Client: The target is a DUF2442 domain-containing protein from Alphaproteobacteria, possibly just one domain of it: MIDVVKVLWVQPAGARRLRVRFSNGREGICDLSEMIGRDTPMLAPLADPGFFARAFVQMGTIAWPNGFDIDAIALHDEMLDAGRLEPALGGT

The starting design is a 72-residue minibinder: SIEALIEEVRDTLEAMKKDPMVAAPLRKMYRELQKPEPNHPRLRELVAQLRGLGVSSEQEESVIQSVAAFAN

Here is the predicted structure of the unmutated complex.
């Protein structure tokens, strides 16, 4: 329960990019090009921009219709370290 | 022991905490193993997901083998 960050919403921001808002109020754009470049059956559909854009929030994660999902906490921490998150409005 | 397995999964998850793709099955493994009766078919599915991502570190390979042995 403590220190758990969840994805609140996700929005396509390009062929390989998503705008993501987290439960702690932070928001930013992530680039998933490196992830999508993997040659696996589960990830191959994400190379199609139409399928990629169908990302949605499921149980606080970002998921795709083929069952693939990515971890919200790990995504948040990667984006934070990369300087890709706006400061939270309510956070100081 | 299951306690040692849980600690190994937690340590690996901490090492992979900035890799959203690898962290997803690891966190699910961590939570599943803490249930009173962990679901073995679910753990085997998570092992397969992690193997399918092409993990390359000795630590990742060790946790995969440990969870696979527990779930068989």
């Amino acid at each position: 329960m403590i220190d758990v960050v969840k994805v609140l919403w996700v929005q396509p921001a390009g062929a390989r990019r998503l705008r993501v808002r987290f439960s702690n109020g932070r928001e930013g754009i992530c680039d998933l090009s490196e992830m999508i470049g993997r040659d696996t059956p589960m990830l191959a559909p994400l190379a199609d921009p139409g399928f990629f854009a169908r990302a949605f929030v499921q149980m606080g994660t970002i998921a795709w219709p083929n069952g693939f999902d990515i971890d919200a906490i790990a995504l948040h921490d990667e984006m934070l370290d990369a300087g890709r998150l706006e400061p939270a409005l309510g956070g100081t | 022991s299951i306690e040692a397995l849980i600690e190994e999964v937690r340590d690996t998850l901490e090492a992979m905490k900035k890799d959203p793709m690898v962290a997803a099955p690891l966190r699910k493994m961590y939570r599943e193993l803490q249930k009173p009766e962990p679901n073995h078919p679910r753990l085997r599915e998570l092992v397969a997901q992690l193997r399918g991502l092409g993990v390359s570190s000795e630590q990742e390979e060790s946790v995969i083998q440990s969870v696979a042995a527990f779930a068989n």

How does it sit?

Consultant: All structures and outcomes here are model predictions, with no experimental check. The binder engages mainly through its second helix and the preceding loop. Its Pro20 touches target Ala74 and Leu75 and forms a backbone hydrogen bond with Asp71, while its Met21 lies against Met35, Arg38, Leu43 and Phe68. Binder Lys18, Arg27 and Lys28 form salt bridges with target Asp81, Asp71 and Asp69, respectively.

Client: What happens with K18R and K28R?

Consultant: This variant is expected to reduce affinity sharply. The lysines pair with target Asp81 and Asp69, but with arginines the model finds no reliable placement. Both mutations preserve charge, so charge alone seems insufficient.

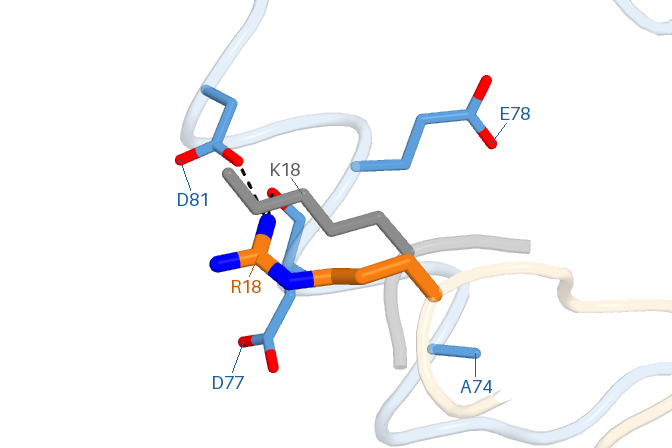
Binder mutation K18R near target Glu78 and Asp81, with the old side chain gray, the new one orange and target residues blue. These views use one predicted model apiece and draw its polar contacts as dashes; some don't hold up in repeat predictions, and the text doesn't count them.

Client: And K17V with R27Q?

Consultant: It is much less likely to bind, by the model, and has no dependable pose. Binder Lys17 only grazes target Ala74, whereas Arg27 touches Ile73 and pairs with Asp71. Neutral glutamine cannot form that salt bridge, a plausible but unisolated cause.

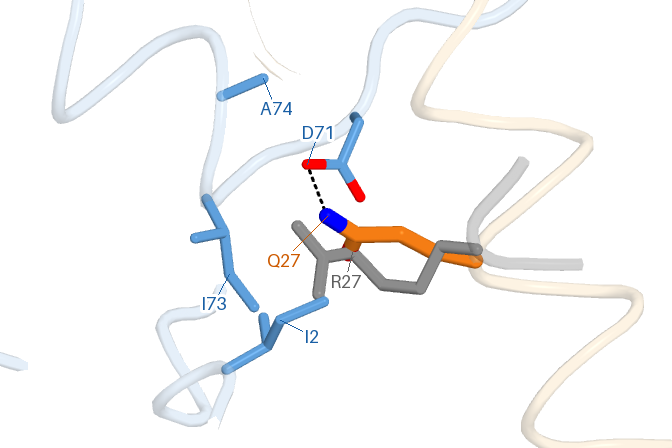
R27Q beside target Asp71 and Ile73.

Client: What about P20M and M21A?

Consultant: They are expected to enhance affinity, and this variant becomes the parent sequence. Binder Met20 keeps proline's contacts and also reaches target Leu32, Met35, Ile70 and Glu78, apparently filling a largely hydrophobic pocket. The smaller Ala21 retains Met35 and Phe68. Binder Gly52 and Leu53 pick up target Met42, while Lys18 loses its bridge to Asp81.

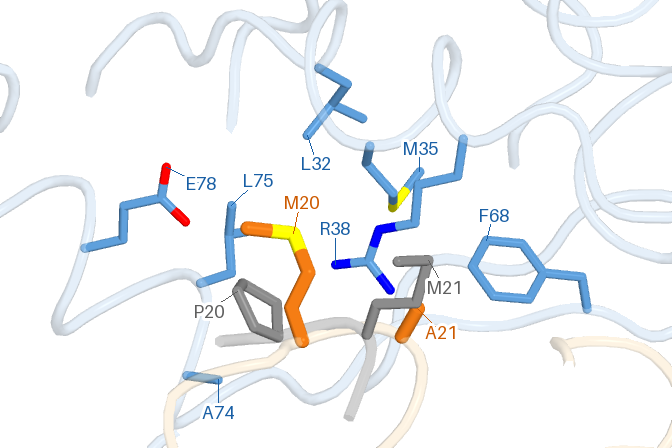
P20M and M21A among target Leu32, Met35, Phe68 and Leu75.

Client: How do A24Y and R27S fare?

Consultant: The result is a far poorer predicted binder, with no settled pose. In the parent sequence, Ala24 sits against target Ile70 and Asp71. Tyrosine may be too bulky there, and serine cannot replace Arg27's salt bridge. Either could be responsible.

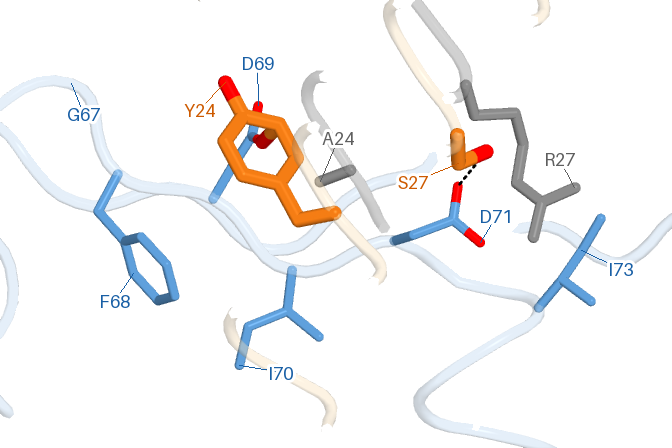
A24Y and R27S near target Ile70, Asp71 and Ile73.

Client: What does D19K do?

Consultant: It is expected to hurt badly. Binder Asp19, in the loop, pairs with target Arg38. Lysine puts like charges together, which probably explains why the model can no longer place the binder.

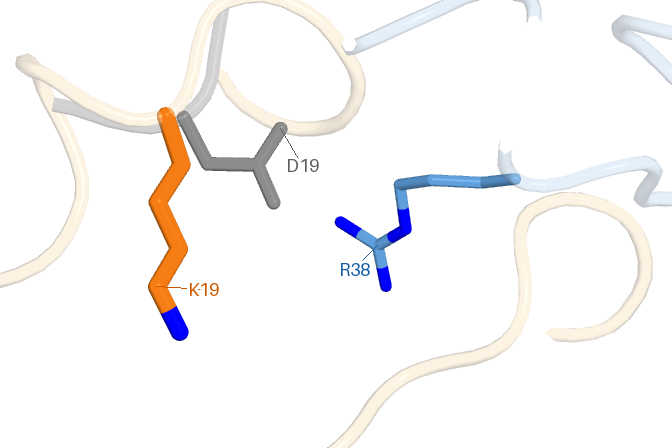
D19K beside target Arg38.

Client: And M16F?

Consultant: That is expected to help, and it carries forward. Neither methionine nor phenylalanine at this position in the binder's first helix touches the target consistently, so the contacts don't explain the gain.

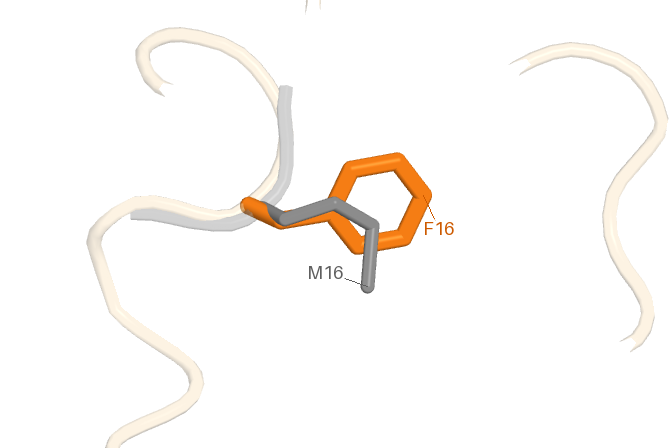
M16F, with no target residue close enough to be drawn.

Client: How about M20R with G52A?

Consultant: The variant is expected to be a weaker binder. Its Arg20 keeps methionine's contacts and adds a salt bridge to target Glu78. Its Ala52 keeps glycine's backbone hydrogen bonds to target Thr40 and Met42 and also rests on Met42, but binder Ala24 loses Ile70. Placing a charge among hydrophobic residues may cost more than the bridge returns, though G52A could contribute.

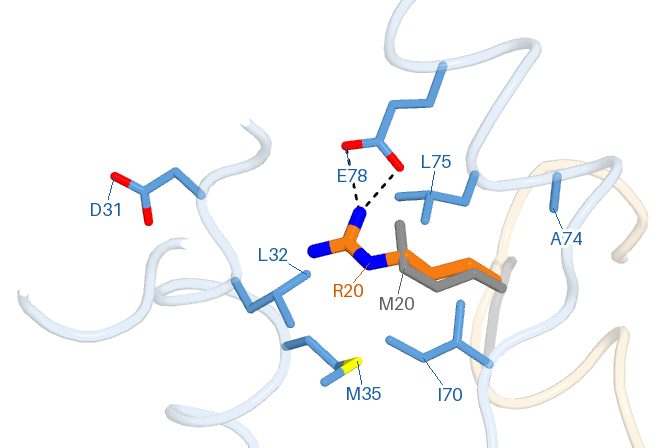
M20R among target Leu32, Met35, Leu75 and Glu78.

Client: What comes of A23K and A24H?

Consultant: Predicted affinity drops steeply, and no pose is convincing. Both binder alanines lie against target Asp71, with Ala24 also meeting Asp69 and Ile70. This face of the helix may sit too close to accommodate larger side chains.

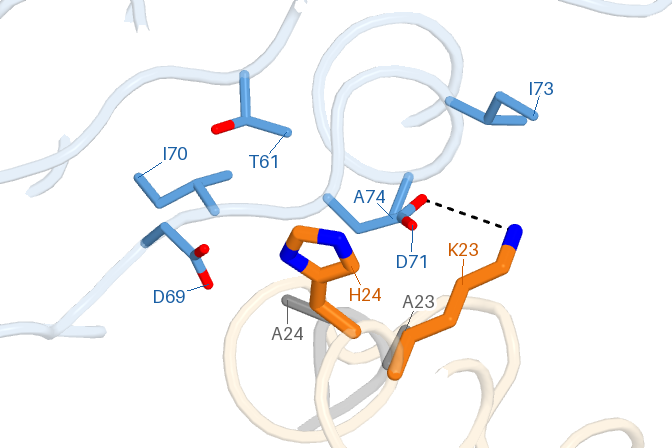
A23K and A24H near target Asp69, Ile70 and Asp71.

Client: And A21G with K28I?

Consultant: Binding is far less likely, by the model, which cannot position this variant reliably. Glycine removes the methyl group touching target Met35 and Phe68 and may loosen the helix, while isoleucine cannot pair with Asp69 as lysine does. Their effects can't be separated.

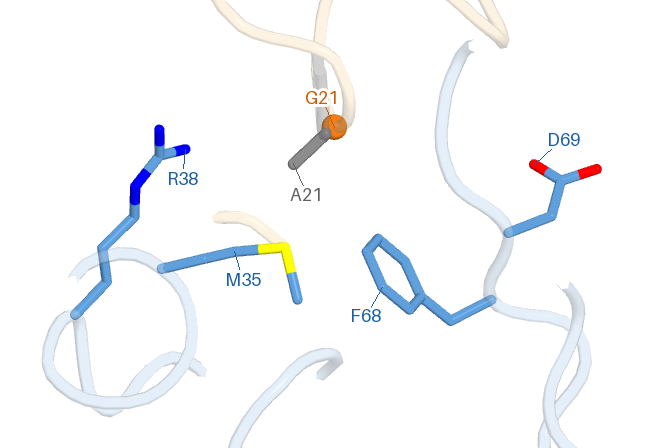
A21G near target Met35 and Phe68, with the variant laid onto the earlier design's pose.

Client: What about A24M and K28R?

Consultant: They make a much poorer predicted binder. Its Arg28 still pairs with target Asp69. Its Met24 touches Ile70 and Asp71 but loses alanine's contact with Asp69, and its Arg27 leaves Ile73. Crowding at position 24 would fit the tyrosine and histidine results, although all came with a second mutation.

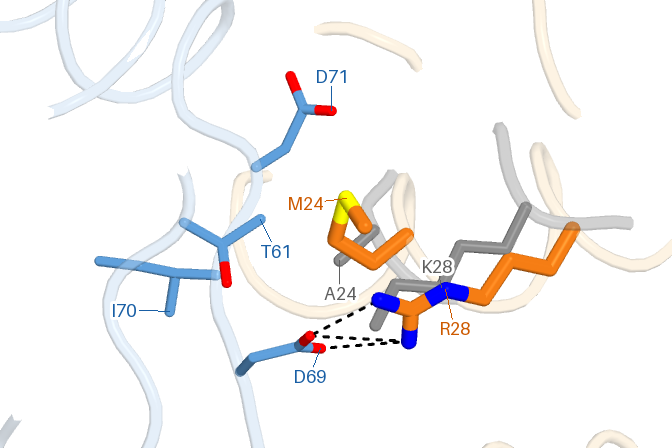
A24M and K28R facing target Asp69, Ile70 and Asp71.

Client: What if A21M restores the starting residue?

Consultant: That is expected to reduce affinity. Binder Met21 adds target Arg38 and Leu43 to alanine's contacts, and Gln49 gains a hydrogen bond to Asp69. However, binder Met20 loses Leu32 and Met35, and Asp19 loses its bridge to Arg38. The neighboring methionines seem to compete for room.

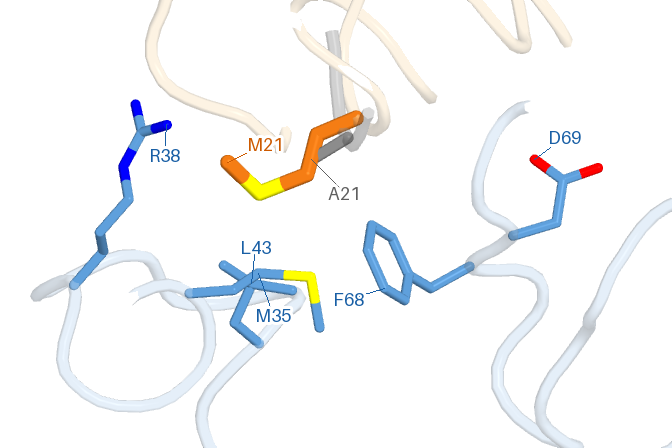
A21M among target Met35, Arg38, Leu43 and Phe68.

Client: How does M20L compare?

Consultant: It is expected to be a much weaker binder. Leucine touches target Ala74, Leu75 and Glu78 but loses Leu32, Met35, Ile70 and the backbone bond to Asp71. Binder Ala21 also loses Met35, although Lys18 regains Asp81. The shorter, branched side chain apparently cannot reach as deep as methionine.

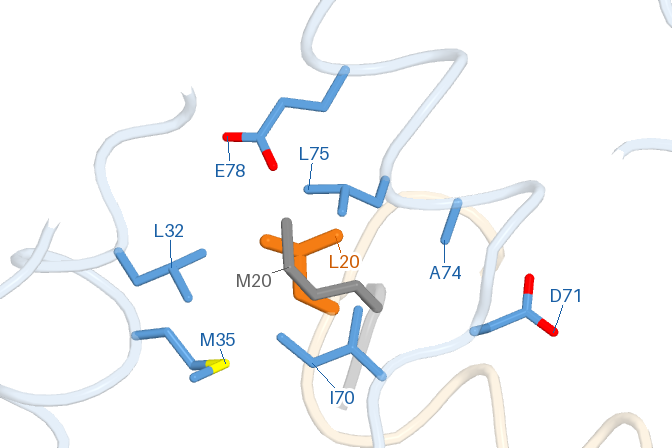
M20L near target Leu32, Met35, Ala74 and Leu75.

Client: And K28M with S56T?

Consultant: This is a better predicted binder and the new parent sequence. Its Met28 trades lysine's salt bridge with target Asp69 for packing against Thr61 and Asp69, so a flexible, uncharged chain may suit this strand surface. Neither serine nor threonine at binder position 56 makes lasting target contact.

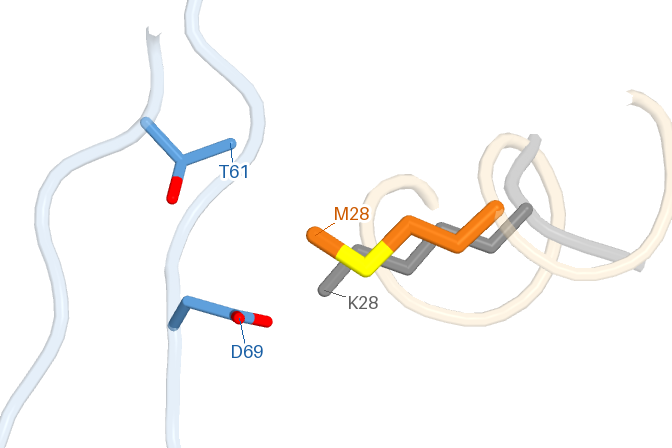
K28M beside target Thr61 and Asp69.

Client: What do V22D and G54E do?

Consultant: They are expected to hurt greatly, leaving no trustworthy pose. Binder Val22 only brushes target Arg38, and Gly54 only brushes Thr40. Both mutations add negative charge, but such light contacts explain little.

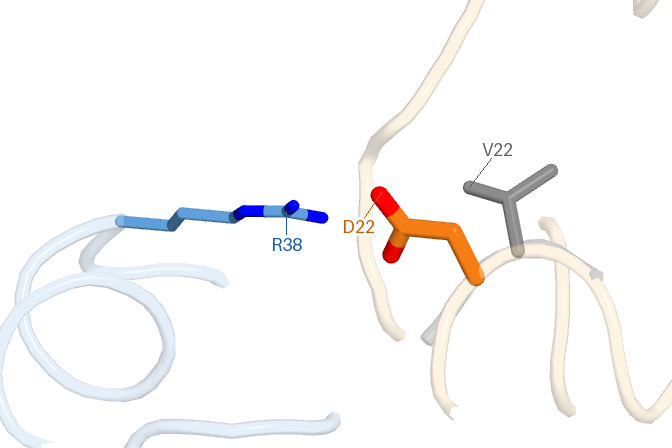
V22D near target Arg38, with the variant laid onto the earlier design's pose.

Client: And V22D with R31E?

Consultant: This too is a far poorer predicted binder. Its Asp22 forms a salt bridge with target Arg38, and its Leu53 gains a backbone hydrogen bond there. Yet its Ala24 loses Ile70 and its Met28 loses Thr61, suggesting a shifted helix. Binder position 31 has no steady target contact either way.

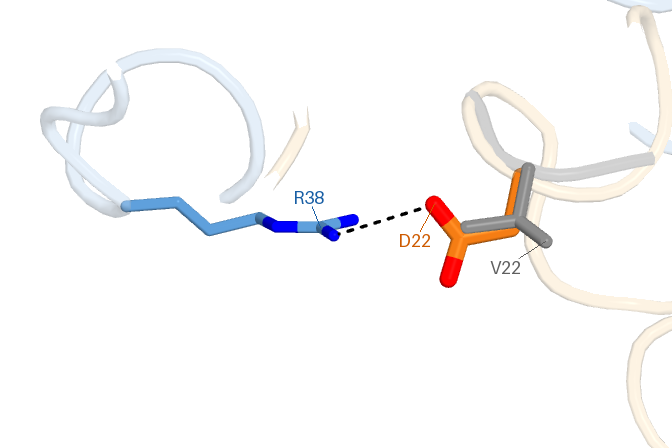
V22D beside target Arg38.

Client: What about M28K, keeping Thr56?

Consultant: The reversal is expected to reduce affinity. Lysine recovers the bridge to target Asp69 but gives up methionine's packing on Thr61 and Asp69. This isolates the predicted advantage of binder Met28.

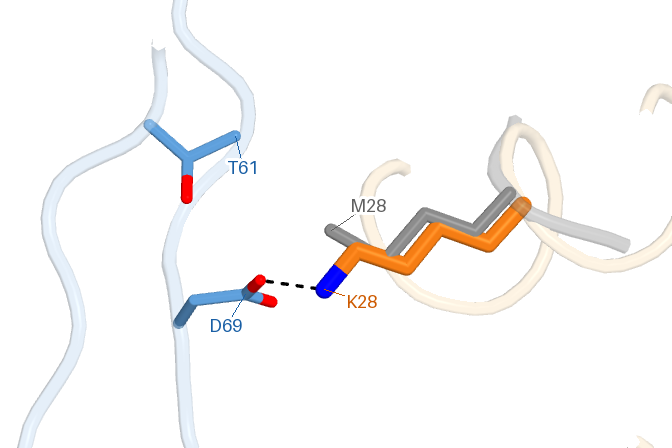
M28K beside target Thr61 and Asp69.

Client: And V22D alone?

Consultant: The model rates it much less likely to bind and finds no reliable pose, so this mutation suffices for a large loss. Binder Val22 hardly meets target Arg38. It may instead support the binder's own fold, which aspartate could disturb.

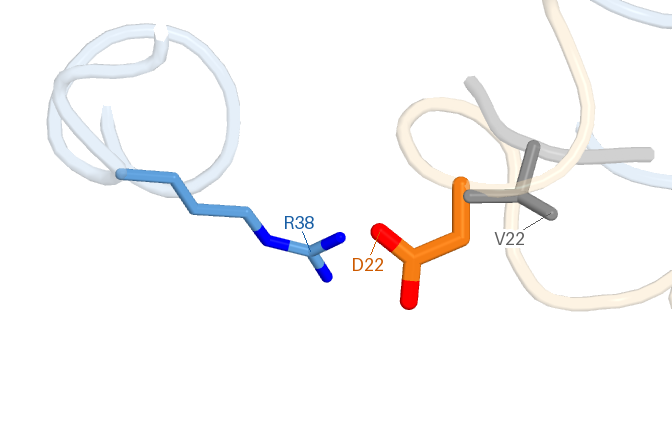
V22D near target Arg38.

Client: Which design is best overall?

Consultant: The one carrying M16F, P20M, M21A, K28M and S56T: SIEALIEEVRDTLEAFKKDMAVAAPLRMMYRELQKPEPNHPRLRELVAQLRGLGVTSEQEESVIQSVAAFAN

It is a far better predicted binder than the start, with a confidently modelled interface.

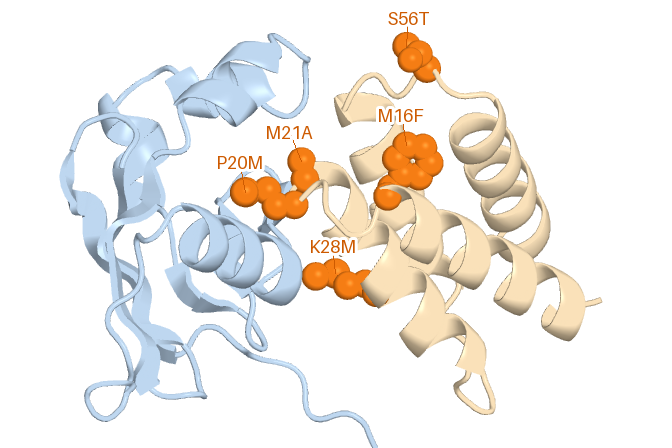
The final complex, with the target pale blue, the binder pale orange and side chains that differ from the start as orange spheres.

Client: So what does this target want?

Consultant: The predictions favor a long, unbranched hydrophobic side chain at binder position 20, reaching target Leu32, Met35, Ile70 and Leu75, with alanine beside it at 21. They favor Asp19 opposite target Arg38, and Met28 over lysine against Thr61 and Asp69. Binder Val22 and Phe16 are also preferred, despite little or no target contact.

Evidence from paired mutations suggests keeping binder positions 23 and 24 small and Arg27 opposite target Asp71. In the binder's third helix, Gln49, Gly52 and Leu53 complete the interface around target Met42.

The predictions argue against lysine at binder position 19, leucine at 20, methionine at 21 next to Met20, and aspartate at 22. Variants that gain a salt bridge while losing packing fare worse here.